# Reshaping a Nanobody Interface on 7,8-Dihydroneopterin Aldolase

The binder covers a surface of 7,8-dihydroneopterin aldolase from Nitriliruptoria where helices, strands and loops meet near the end of the enzyme's chain. Much of this surface is charged, with nonpolar side chains set among the arginines and acidic residues. The binder is a nanobody, whose framework carries three variable loops, CDR1, CDR2 and CDR3. Every complex described here is a computed model, and every outcome is a prediction rather than a measurement.

Target sequence: MGAGDRIELVGLRAYGRHGVQPEEHTRGQPFVVDVTLSVDLRGAGASDALRDTVDYGALADRVRAAITDTRFDLIEALAEHVAGLALDEPRVEEASVRVAKPHAPVPADVGEVAVSVTRSRESAS

Starting nanobody: QVQLQESGGGLVQAGGSLRLSCAASGSDISLYNSTWYRQAPGKQREWVATMKRDGSTTYASSVEGRFTLSRDNAKNTVYLQMNSLKPEDTAVYYCNLGRGYLSYWGQGTQVTVSS

Structure prediction before any mutation:
């Protein structure tokens, strides 16, 4: 693998109903998701062929659908779900996912609430 | 506990064929995506082919047309038929059963293709 090679989906914004507060379930709010995929890009770079890389357009649509079409109490759970979607791509060795609530209904004056997770395939046995 | 055992590797001359097997115990292979990876000495592990849970297959472009996946649910085994082998196919081949970040790996089977 080319060290540090990655594909990034940055700033994927969609409305969802994740959260524990009643208004989060009924009104919804925007979520912003970043996904970083650790993938060896040398083959795709040489061949210029879509089949040699991750179809990040399709992945972006699946992530958008996860934000809009699922409902979790915790954004940690949404982040886990998105990481699983990323790792269903067999070329992906590791996925880092950040889920942010830019307008989270918290009593403090914060810019946003966010969680980040990193998940990889288990080592060979 | 899910365990995987690869077999069928060996030494073959270029142009020849081998069939690799990945026999699973502890769970039904149809619940997972079944994937073969390979790793040549000094190189990074490379994806070869995947059979998804629904039975659909995808292949790396370097092997498409030459390698074929199949599955025998009664034997809980996935197969990789490798035809028209090239020296570049020389590697340890690993079987993986996966769903999301959950995955199980075998110990690998050596394939060596001589010119």
């Amino acid at each position: 693998m080319g060290a540090g090679d990655r594909i990034e989906l940055v700033g994927l914004r969609a409305y969802g109903r994740h959260g524990v507060q009643p208004e989060e379930h009924t009104r919804g709010q925007p979520f912003v998701v970043d996904v970083t995929l650790s993938v060896d890009l040398r083959g795709a770079g040489a061949s210029d062929a879509l089949r040699d890389t991750v179809d990040y357009g399709a992945l972006a649509d699946r992530v958008r659908a996860a934000i809009t079409d699922t409902r979790f109490d915790l954004i940690e759970a949404l982040a886990e779900h998105v990481a699983g979607l990323a790792l269903d791509e067999p070329r992906v060795e590791e996925a880092s996912v950040r889920v942010a609530k830019p307008h989270a209904p918290v009593p403090a004056d914060v810019g946003e609430v966010a969680v980040s997770v990193t998940r990889s395939r288990e080592s060979a046995s | 506990q899910v365990q995987l055992q690869e077999s069928g590797g060996g030494l073959v001359q270029a142009g020849g064929s081998l069939r690799l097997s990945c026999a699973a115990s502890g769970s039904d292979i149809s619940l997972y995506n079944s994937t073969w990876y390979r790793q040549a000495p000094g190189k990074q592990r490379e994806w070869v082919a995947t059979m998804k849970r629904d039975g659909s297959t995808t292949y790396a472009s370097s092997v498409e047309g030459r390698f074929t996946l199949s599955r025998d649910n009664a034997k809980n085994t996935v197969y990789l038929q490798m035809n028209s082998l090239k020296p570049e196919d020389t590697a340890v081949y690993y079987c993986n059963l996966g769903r999301g970040y959950l995955s199980y790996w075998g110990q690998g089977t050596q394939v060596t293709v001589s010119s």

Residues are numbered sequentially along each chain, not by an antibody scheme. At the start, framework residues Tyr37 and Trp47 meet the target loop containing Pro90 and Arg91. Binder Gln44 and Ser61 hydrogen-bond to target Arg42 and Asp52, respectively, while binder Arg45 and Glu64 form salt bridges with target Glu93 and Arg51. In CDR3, the Gly100 backbone bonds to target Asp88, and Tyr101 rests on target Arg119. Binder Trp105 lies along target Arg121 to Ser123.

Each trial modifies the template, meaning the best design so far, and is compared with it.

## Trial 1

The replacement Y101W improves predicted binding. In CDR3, Tyr101 packs against target Arg119, whereas Trp101 lightly touches a wider patch: target Glu80, Gly84, Leu87, Arg119, Ser120 and Ser123. Binder Tyr104 also gains contact with target Ala124, while binder Trp105 loses its hydrogen bond to the backbone of target Glu122. The larger ring may help by spanning helix and strand. This variant becomes the template.

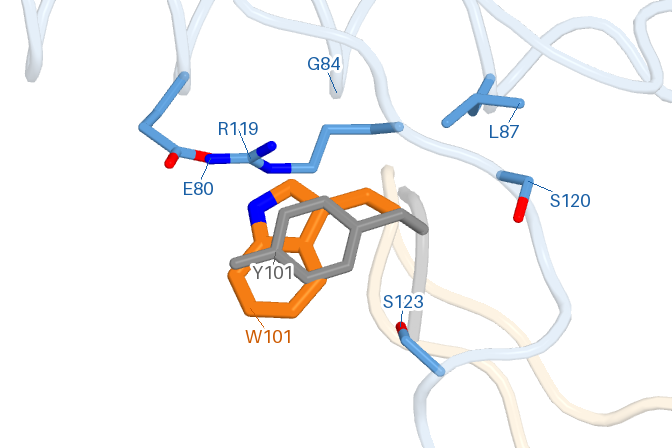
Y101W is shown near target Glu80, Leu87 and Arg119, with the old side chain gray, the new one orange and target residues blue. In every panel, a dashed line is a polar contact in that particular model; the text counts only contacts that most of the models share.

## Trial 2

Together, T50N and W101Y greatly reduce predicted binding. In the template, Thr50 of CDR2 grazes target Pro90, and Trp101 skims the patch around target Leu87. The variant cannot be placed reliably on the target. Because it is simply the starting design with Asn50, suspicion falls on putting a polar amide near the nonpolar proline, although the benefit of Trp101 is also given up.

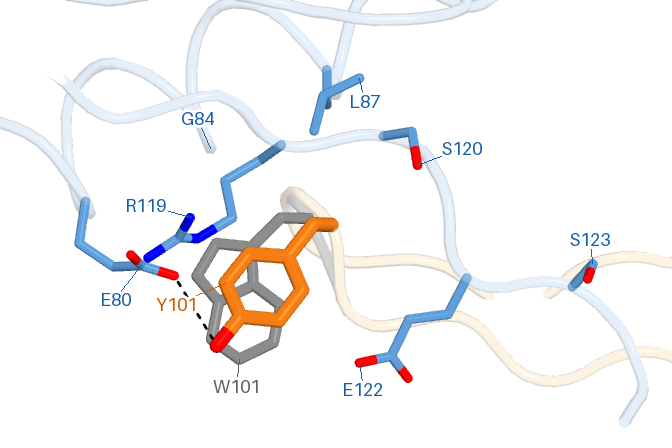
W101Y is shown with target Glu80, Leu87, Arg119 and their neighbors.

## Trial 3

A variant carrying R99K and S103R in CDR3 is far inferior by the score. Binder Arg99 only brushes target Asp88, but Ser103 packs against target Arg121 and hydrogen-bonds to the target backbone at Arg121 and Ala124. No dependable complex emerges for the variant. Lysine preserves the charge at 99, whereas arginine at 103 brings bulk and positive charge beside a target arginine. That is a plausible difficulty, but this pair cannot establish it.

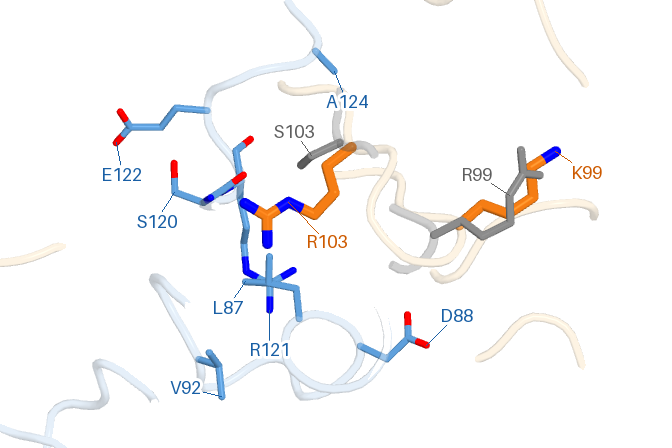
S103R and R99K are overlaid on the earlier design's pose, near target Asp88, Arg121 and Ala124.

## Trial 4

With T35H in CDR1, predicted binding is improved. Thr35 makes no persistent contact, while His35 reaches target Pro90 and packs against it. Nearby, binder Tyr37 gains packing against target Arg121. Flat aromatic rings often sit favorably against proline, which probably explains the benefit. His35 joins Trp101 in the template.

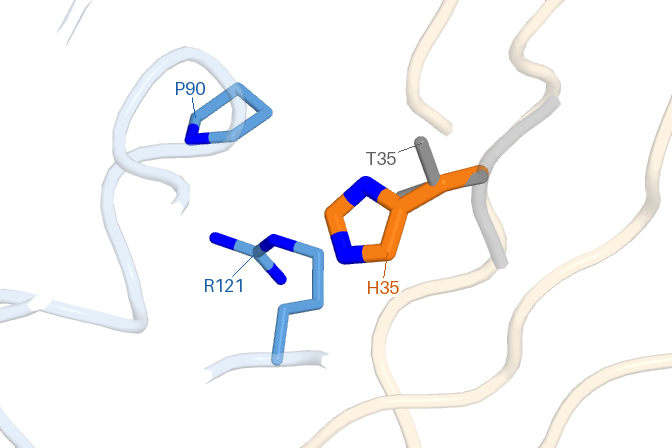
T35H is shown beside target Pro90 and Arg121.

## Trial 5

H35Y leaves predicted binding essentially unchanged. Like histidine, Tyr35 lays a ring against target Pro90, and it adds a hydrogen bond to the backbone of target Asp88. Binder Gly100, however, loses its own bond to Asp88, so gain and loss may cancel. The template keeps His35.

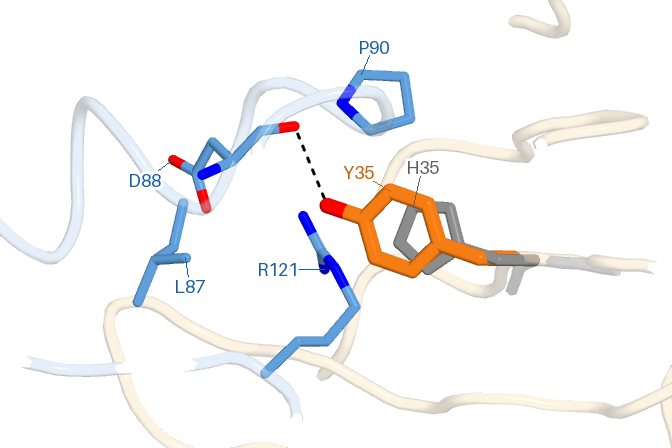
H35Y is shown with target Leu87, Asp88, Pro90 and Arg121.

## Trial 6

After D28T, the design is about level with the template by the score. Neither aspartate nor threonine at this CDR1 position keeps contact with the target, so removing the negative charge appears to matter little. Asp28 stays.

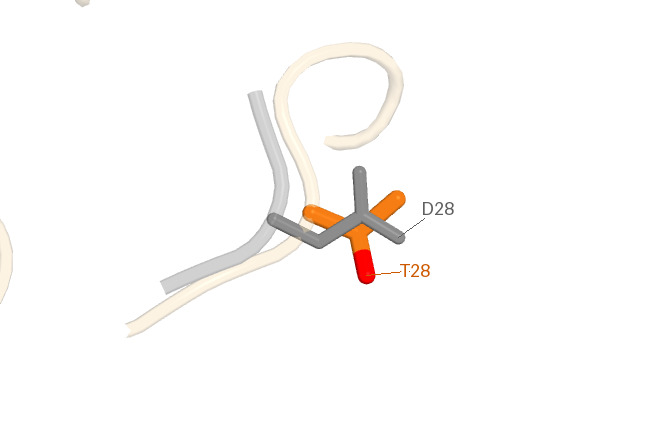
D28T is shown with no target residue close enough to draw.

## Trial 7

Combining N33Y in CDR1 with L102F in CDR3 reduces predicted binding. Tyr33 packs against target Asp88, which Asn33 only grazes, while Phe102 loses the faint contact that Leu102 has with target Ala124. A bulky ring might shield the aspartate from water without compensating for it, but either replacement could be responsible. An added contact is not necessarily a favorable one.

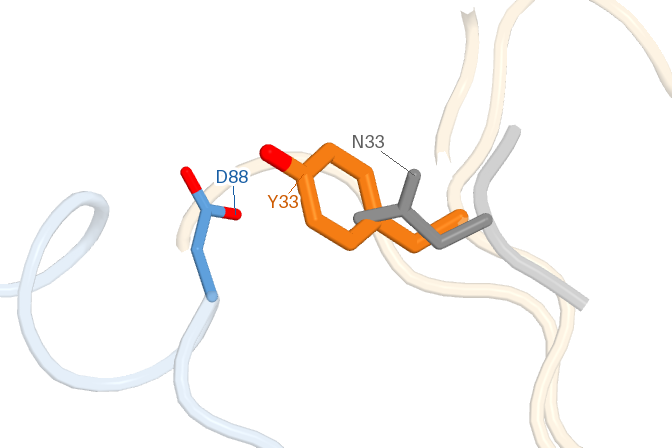
N33Y is shown next to target Asp88.

## Trial 8

Predicted binding is practically unchanged by I29V. The replacement shortens a nonpolar CDR1 side chain by one carbon, and neither version steadily engages the target. The template retains Ile29.

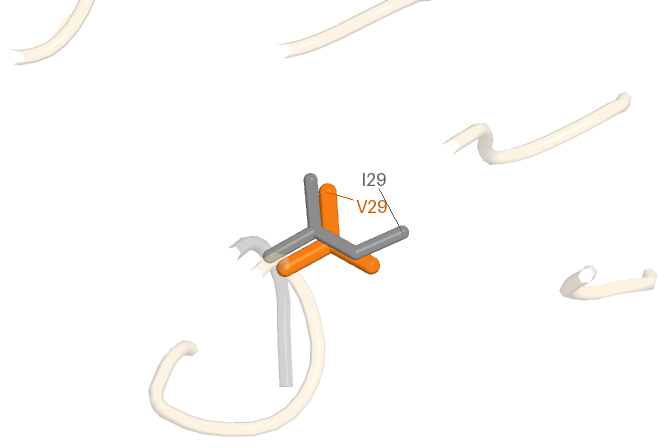
I29V is shown without target residues, as none lies nearby.

## Trial 9

On its own, S103R sharply reduces predicted binding. Ser103 packs against target Arg121 and bonds to its backbone; Arg103 gives up both interactions and lies against target Leu87. Binder His35 also loses its packing on target Pro90. Repulsion between the arginines may disturb the interface beyond the replaced residue, and this replacement could be enough to account for Trial 3.

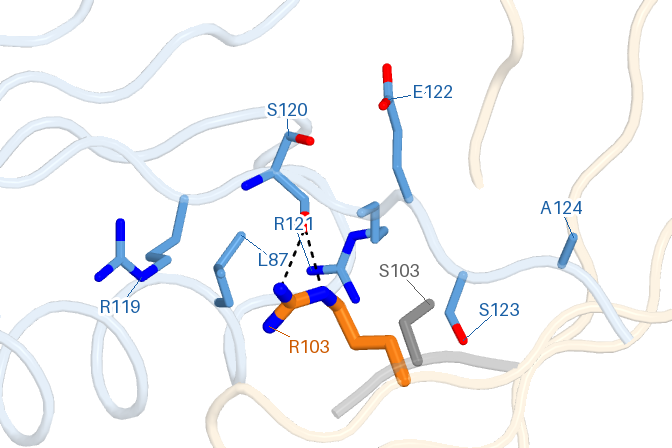
S103R is shown with target Leu87 and the stretch from Arg119 to Ala124.

## Trial 10

The L102V variant is neither clearly superior nor inferior by the score. In CDR3, a glancing contact with target Ala124 gives way to an equally light one with target Glu122. Neither aliphatic side chain seems to contribute much, and Leu102 remains.

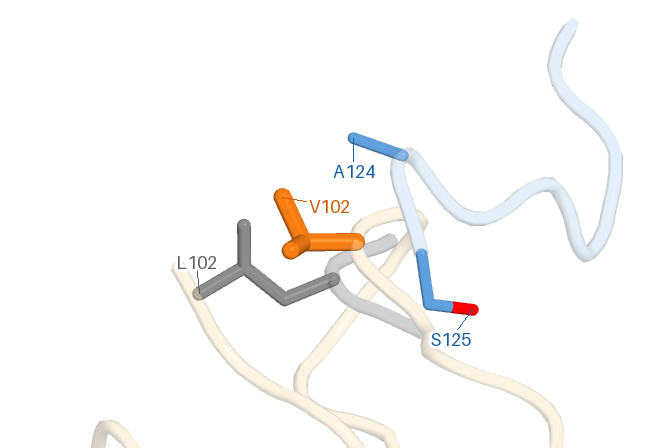
L102V is shown near target Ala124 and Ser125.

## Trial 11

With N96Q in CDR3, predicted binding stays about the same. Asn96 scarcely reaches target Arg121, whereas the longer glutamine packs against it and forms a hydrogen bond. The cost of ordering a flexible polar side chain and stripping away its water may offset these gains. Asn96 is kept.

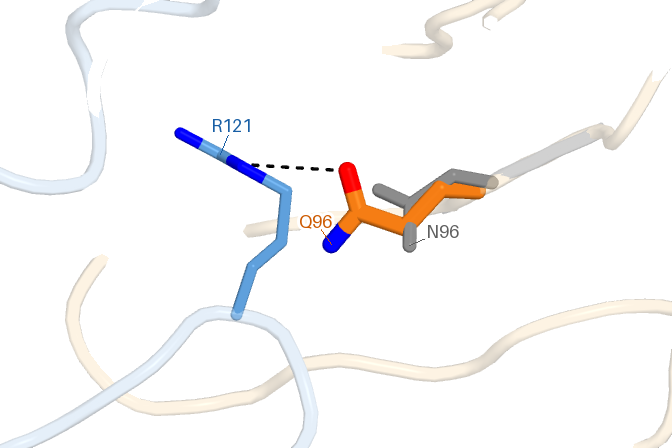
N96Q is shown beside target Arg121.

## Trial 12

The CDR3 pair G100F and Y104S is inferior by the score. Phe100 preserves the backbone hydrogen bond to target Asp88 and adds packing against target Gly84 and Asp88. In this comparison, neither Tyr104 nor Ser104 has a lasting target contact. The contacts therefore do not explain the decline; the loop may depend on glycine's flexibility or on internal support from tyrosine.

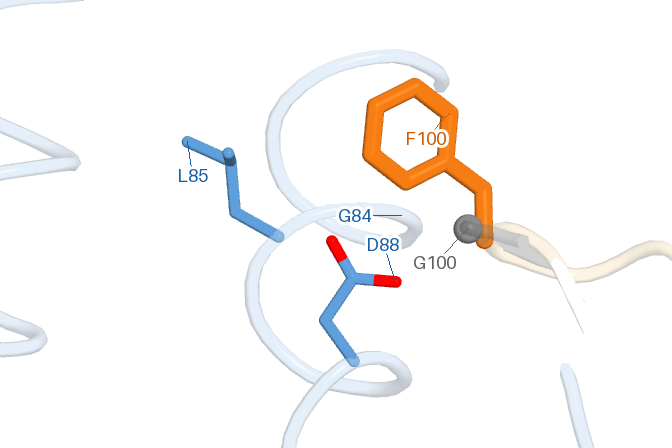
G100F is shown with target Gly84, Leu85 and Asp88.

## Trial 13

Making W101V and S103F together improves predicted binding. In the current template, Trp101 packs against target Glu80 and hydrogen-bonds to it; the compact Val101 fits against target Glu80, Ala83 and Arg119. Phe103 keeps serine's packing on target Arg121, extends it to target Leu87 and Ser120, and trades the bond to Arg121 for a backbone hydrogen bond to target Ser123. Binder Asn96 now packs against Arg121 too, although binder Gly100 loses its bond to target Asp88.

In effect, the large ring moves along CDR3, perhaps to a place where it better covers leucine and the nonpolar stem of arginine. Neither replacement can take sole credit, and both enter the template.

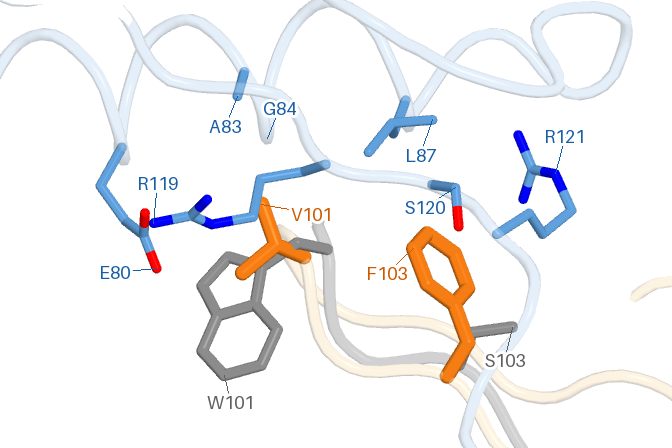
W101V and S103F are shown among target Glu80, Ala83, Leu87, Arg119 and Arg121.

## Trial 14

When N96W accompanies F103V, predicted binding is greatly reduced. Both template residues pack against target Arg121, and the variant has no trustworthy bound arrangement. Tryptophan may crowd that arginine, and valine may be too short to cover target Leu87, but the two effects cannot be separated.

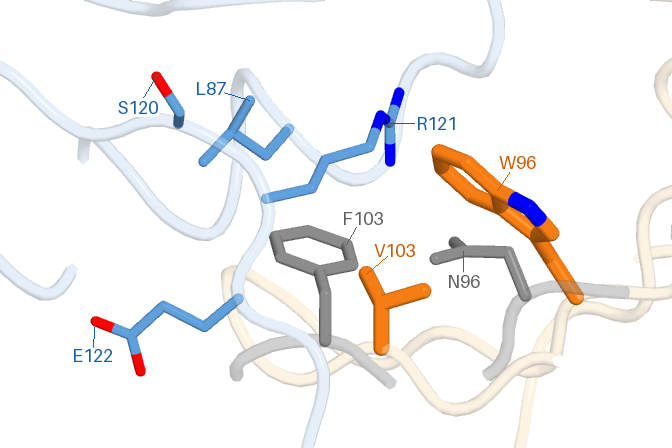
F103V and N96W are shown with target Leu87, Ser120, Arg121 and Glu122.

## Trial 15

F103G gives a design far inferior by the score. Glycine maintains none of phenylalanine's contacts with target Leu87, Ser120, Arg121 and Ser123, and binder Asn96 loses its packing against Arg121. This single replacement shows that the template depends on Phe103, probably both to bury nonpolar surface and to steady the loop.

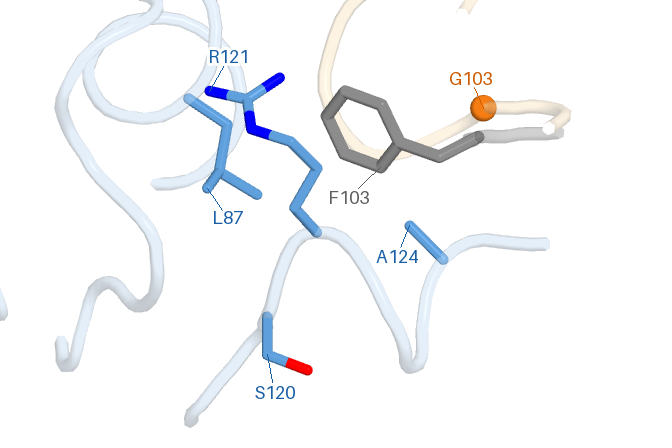
F103G is shown near target Leu87, Ser120, Arg121 and Ala124.

## Trial 16

G100A combined with F103E strongly reduces predicted binding. In the template, Gly100 skims target Gly84, Leu87 and Asp88, while Phe103 lies against target Leu87 and Arg121. The model finds no convincing placement for the variant. Glutamate could in principle pair with arginine, but here it would also put a charge against leucine. Ala100 may add a penalty of its own.

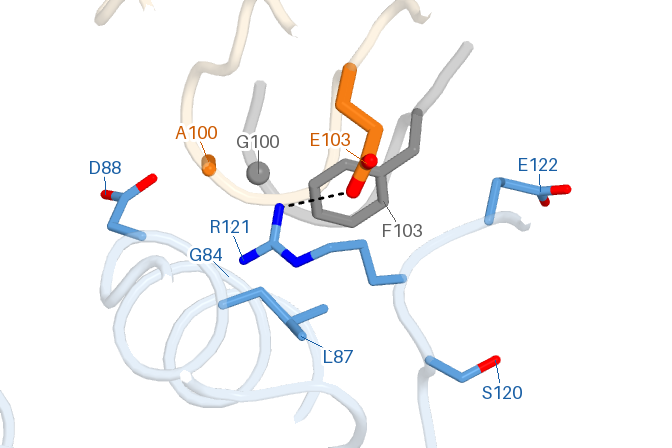
F103E and G100A are shown with target Gly84, Leu87, Asp88 and Arg121.

## Trial 17

Y59I in CDR2 leaves predicted binding effectively unchanged. Both residues hydrogen-bond to target Arg51 through their backbone, an interaction that requires no particular side chain. Tyr59 stays in the template.

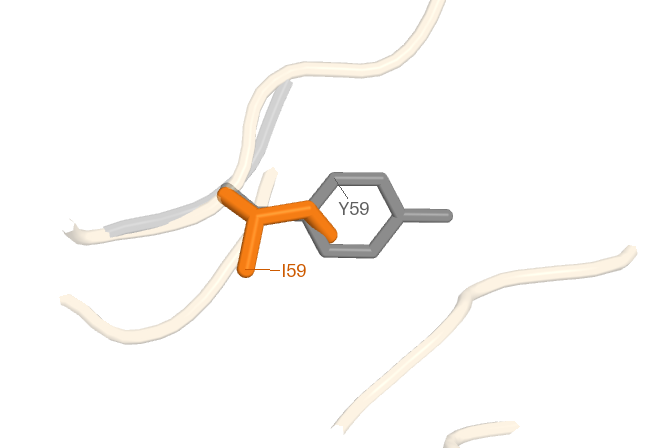
Y59I is shown with no target residue near enough to be drawn.

## Trial 18

By the score, Y59D roughly ties with the template. Asp59 keeps the backbone bond to target Arg51 and adds a salt bridge to it, and binder Ser61 gains a hydrogen bond to the same arginine. Water competes for such charged groups, which may explain why the additions bring no clear benefit. The replacement is not carried forward.

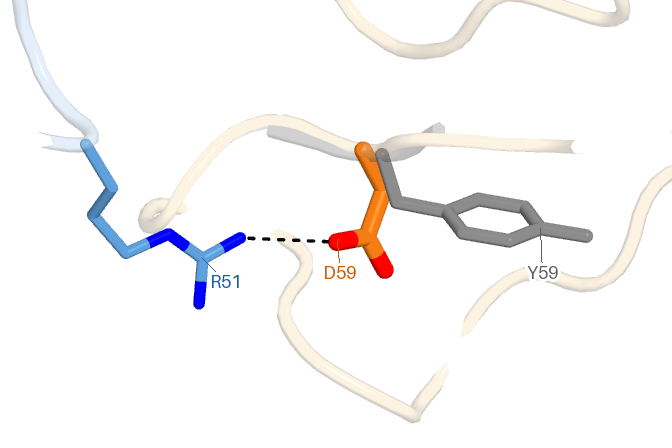
Y59D is shown beside target Arg51.

## Trial 19

With H35K, predicted binding is greatly reduced. His35 now touches target Pro90 and Arg121 only lightly, yet the lysine variant cannot be positioned with confidence. Threonine, histidine and tyrosine are all accommodated here in earlier designs, so the likely problem is a full positive charge close to Arg121.

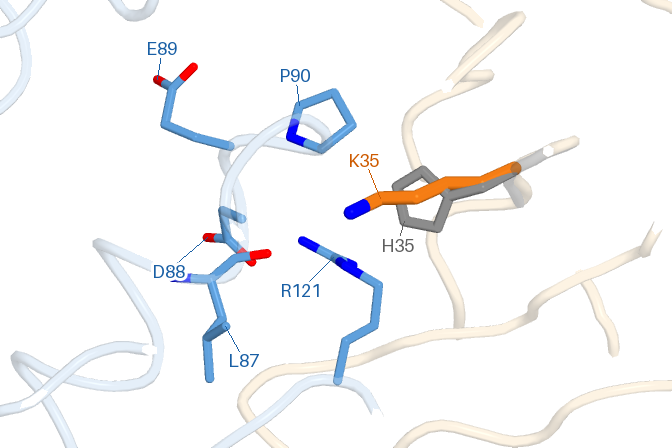
H35K is overlaid on the earlier design's pose, near target Asp88, Pro90 and Arg121.

## The final design

The best design is that of Trial 13, which differs from the start by T35H, Y101V and S103F. It is far superior to the starting nanobody by the score, and its interface is predicted with confidence.

Final sequence: QVQLQESGGGLVQAGGSLRLSCAASGSDISLYNSHWYRQAPGKQREWVATMKRDGSTTYASSVEGRFTLSRDNAKNTVYLQMNSLKPEDTAVYYCNLGRGVLFYWGQGTQVTVSS

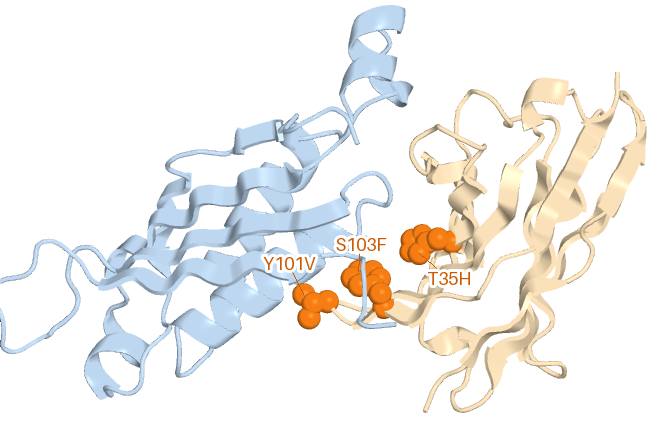
The final complex is shown with the target pale blue, the binder pale orange and the side chains that differ from the start as orange spheres.

## What the target wants from a binder

The predictions favor nonpolar CDR3 side chains on the target surface around Ala83, Leu87 and Arg119 to Arg121: a phenylalanine at binder position 103, paired with a compact valine at 101. At binder position 35 they favor a ring, histidine or tyrosine, near target Pro90.

The framework supplies much of the remaining modeled interface, although no trial varies it. Binder Tyr37 and Trp47 meet the target's Pro90 loop, and Tyr37 and Trp105 join Asn96 of CDR3 around target Arg121. Binder Gln44, Arg45, Ser61 and Glu64 provide hydrogen bonds and salt bridges.

The single replacements tried at binder positions 28, 29, 59, 96 and 102 change little, even when they add polar bonds. The predictions most clearly disfavor positive charge at 35 or 103, both near target Arg121, and removal of the Phe103 side chain. Asparagine at 50, valine or glutamate at 103, and bulky rings at 33, 96, 100 or 102 also warrant caution, though each appears only in a paired replacement.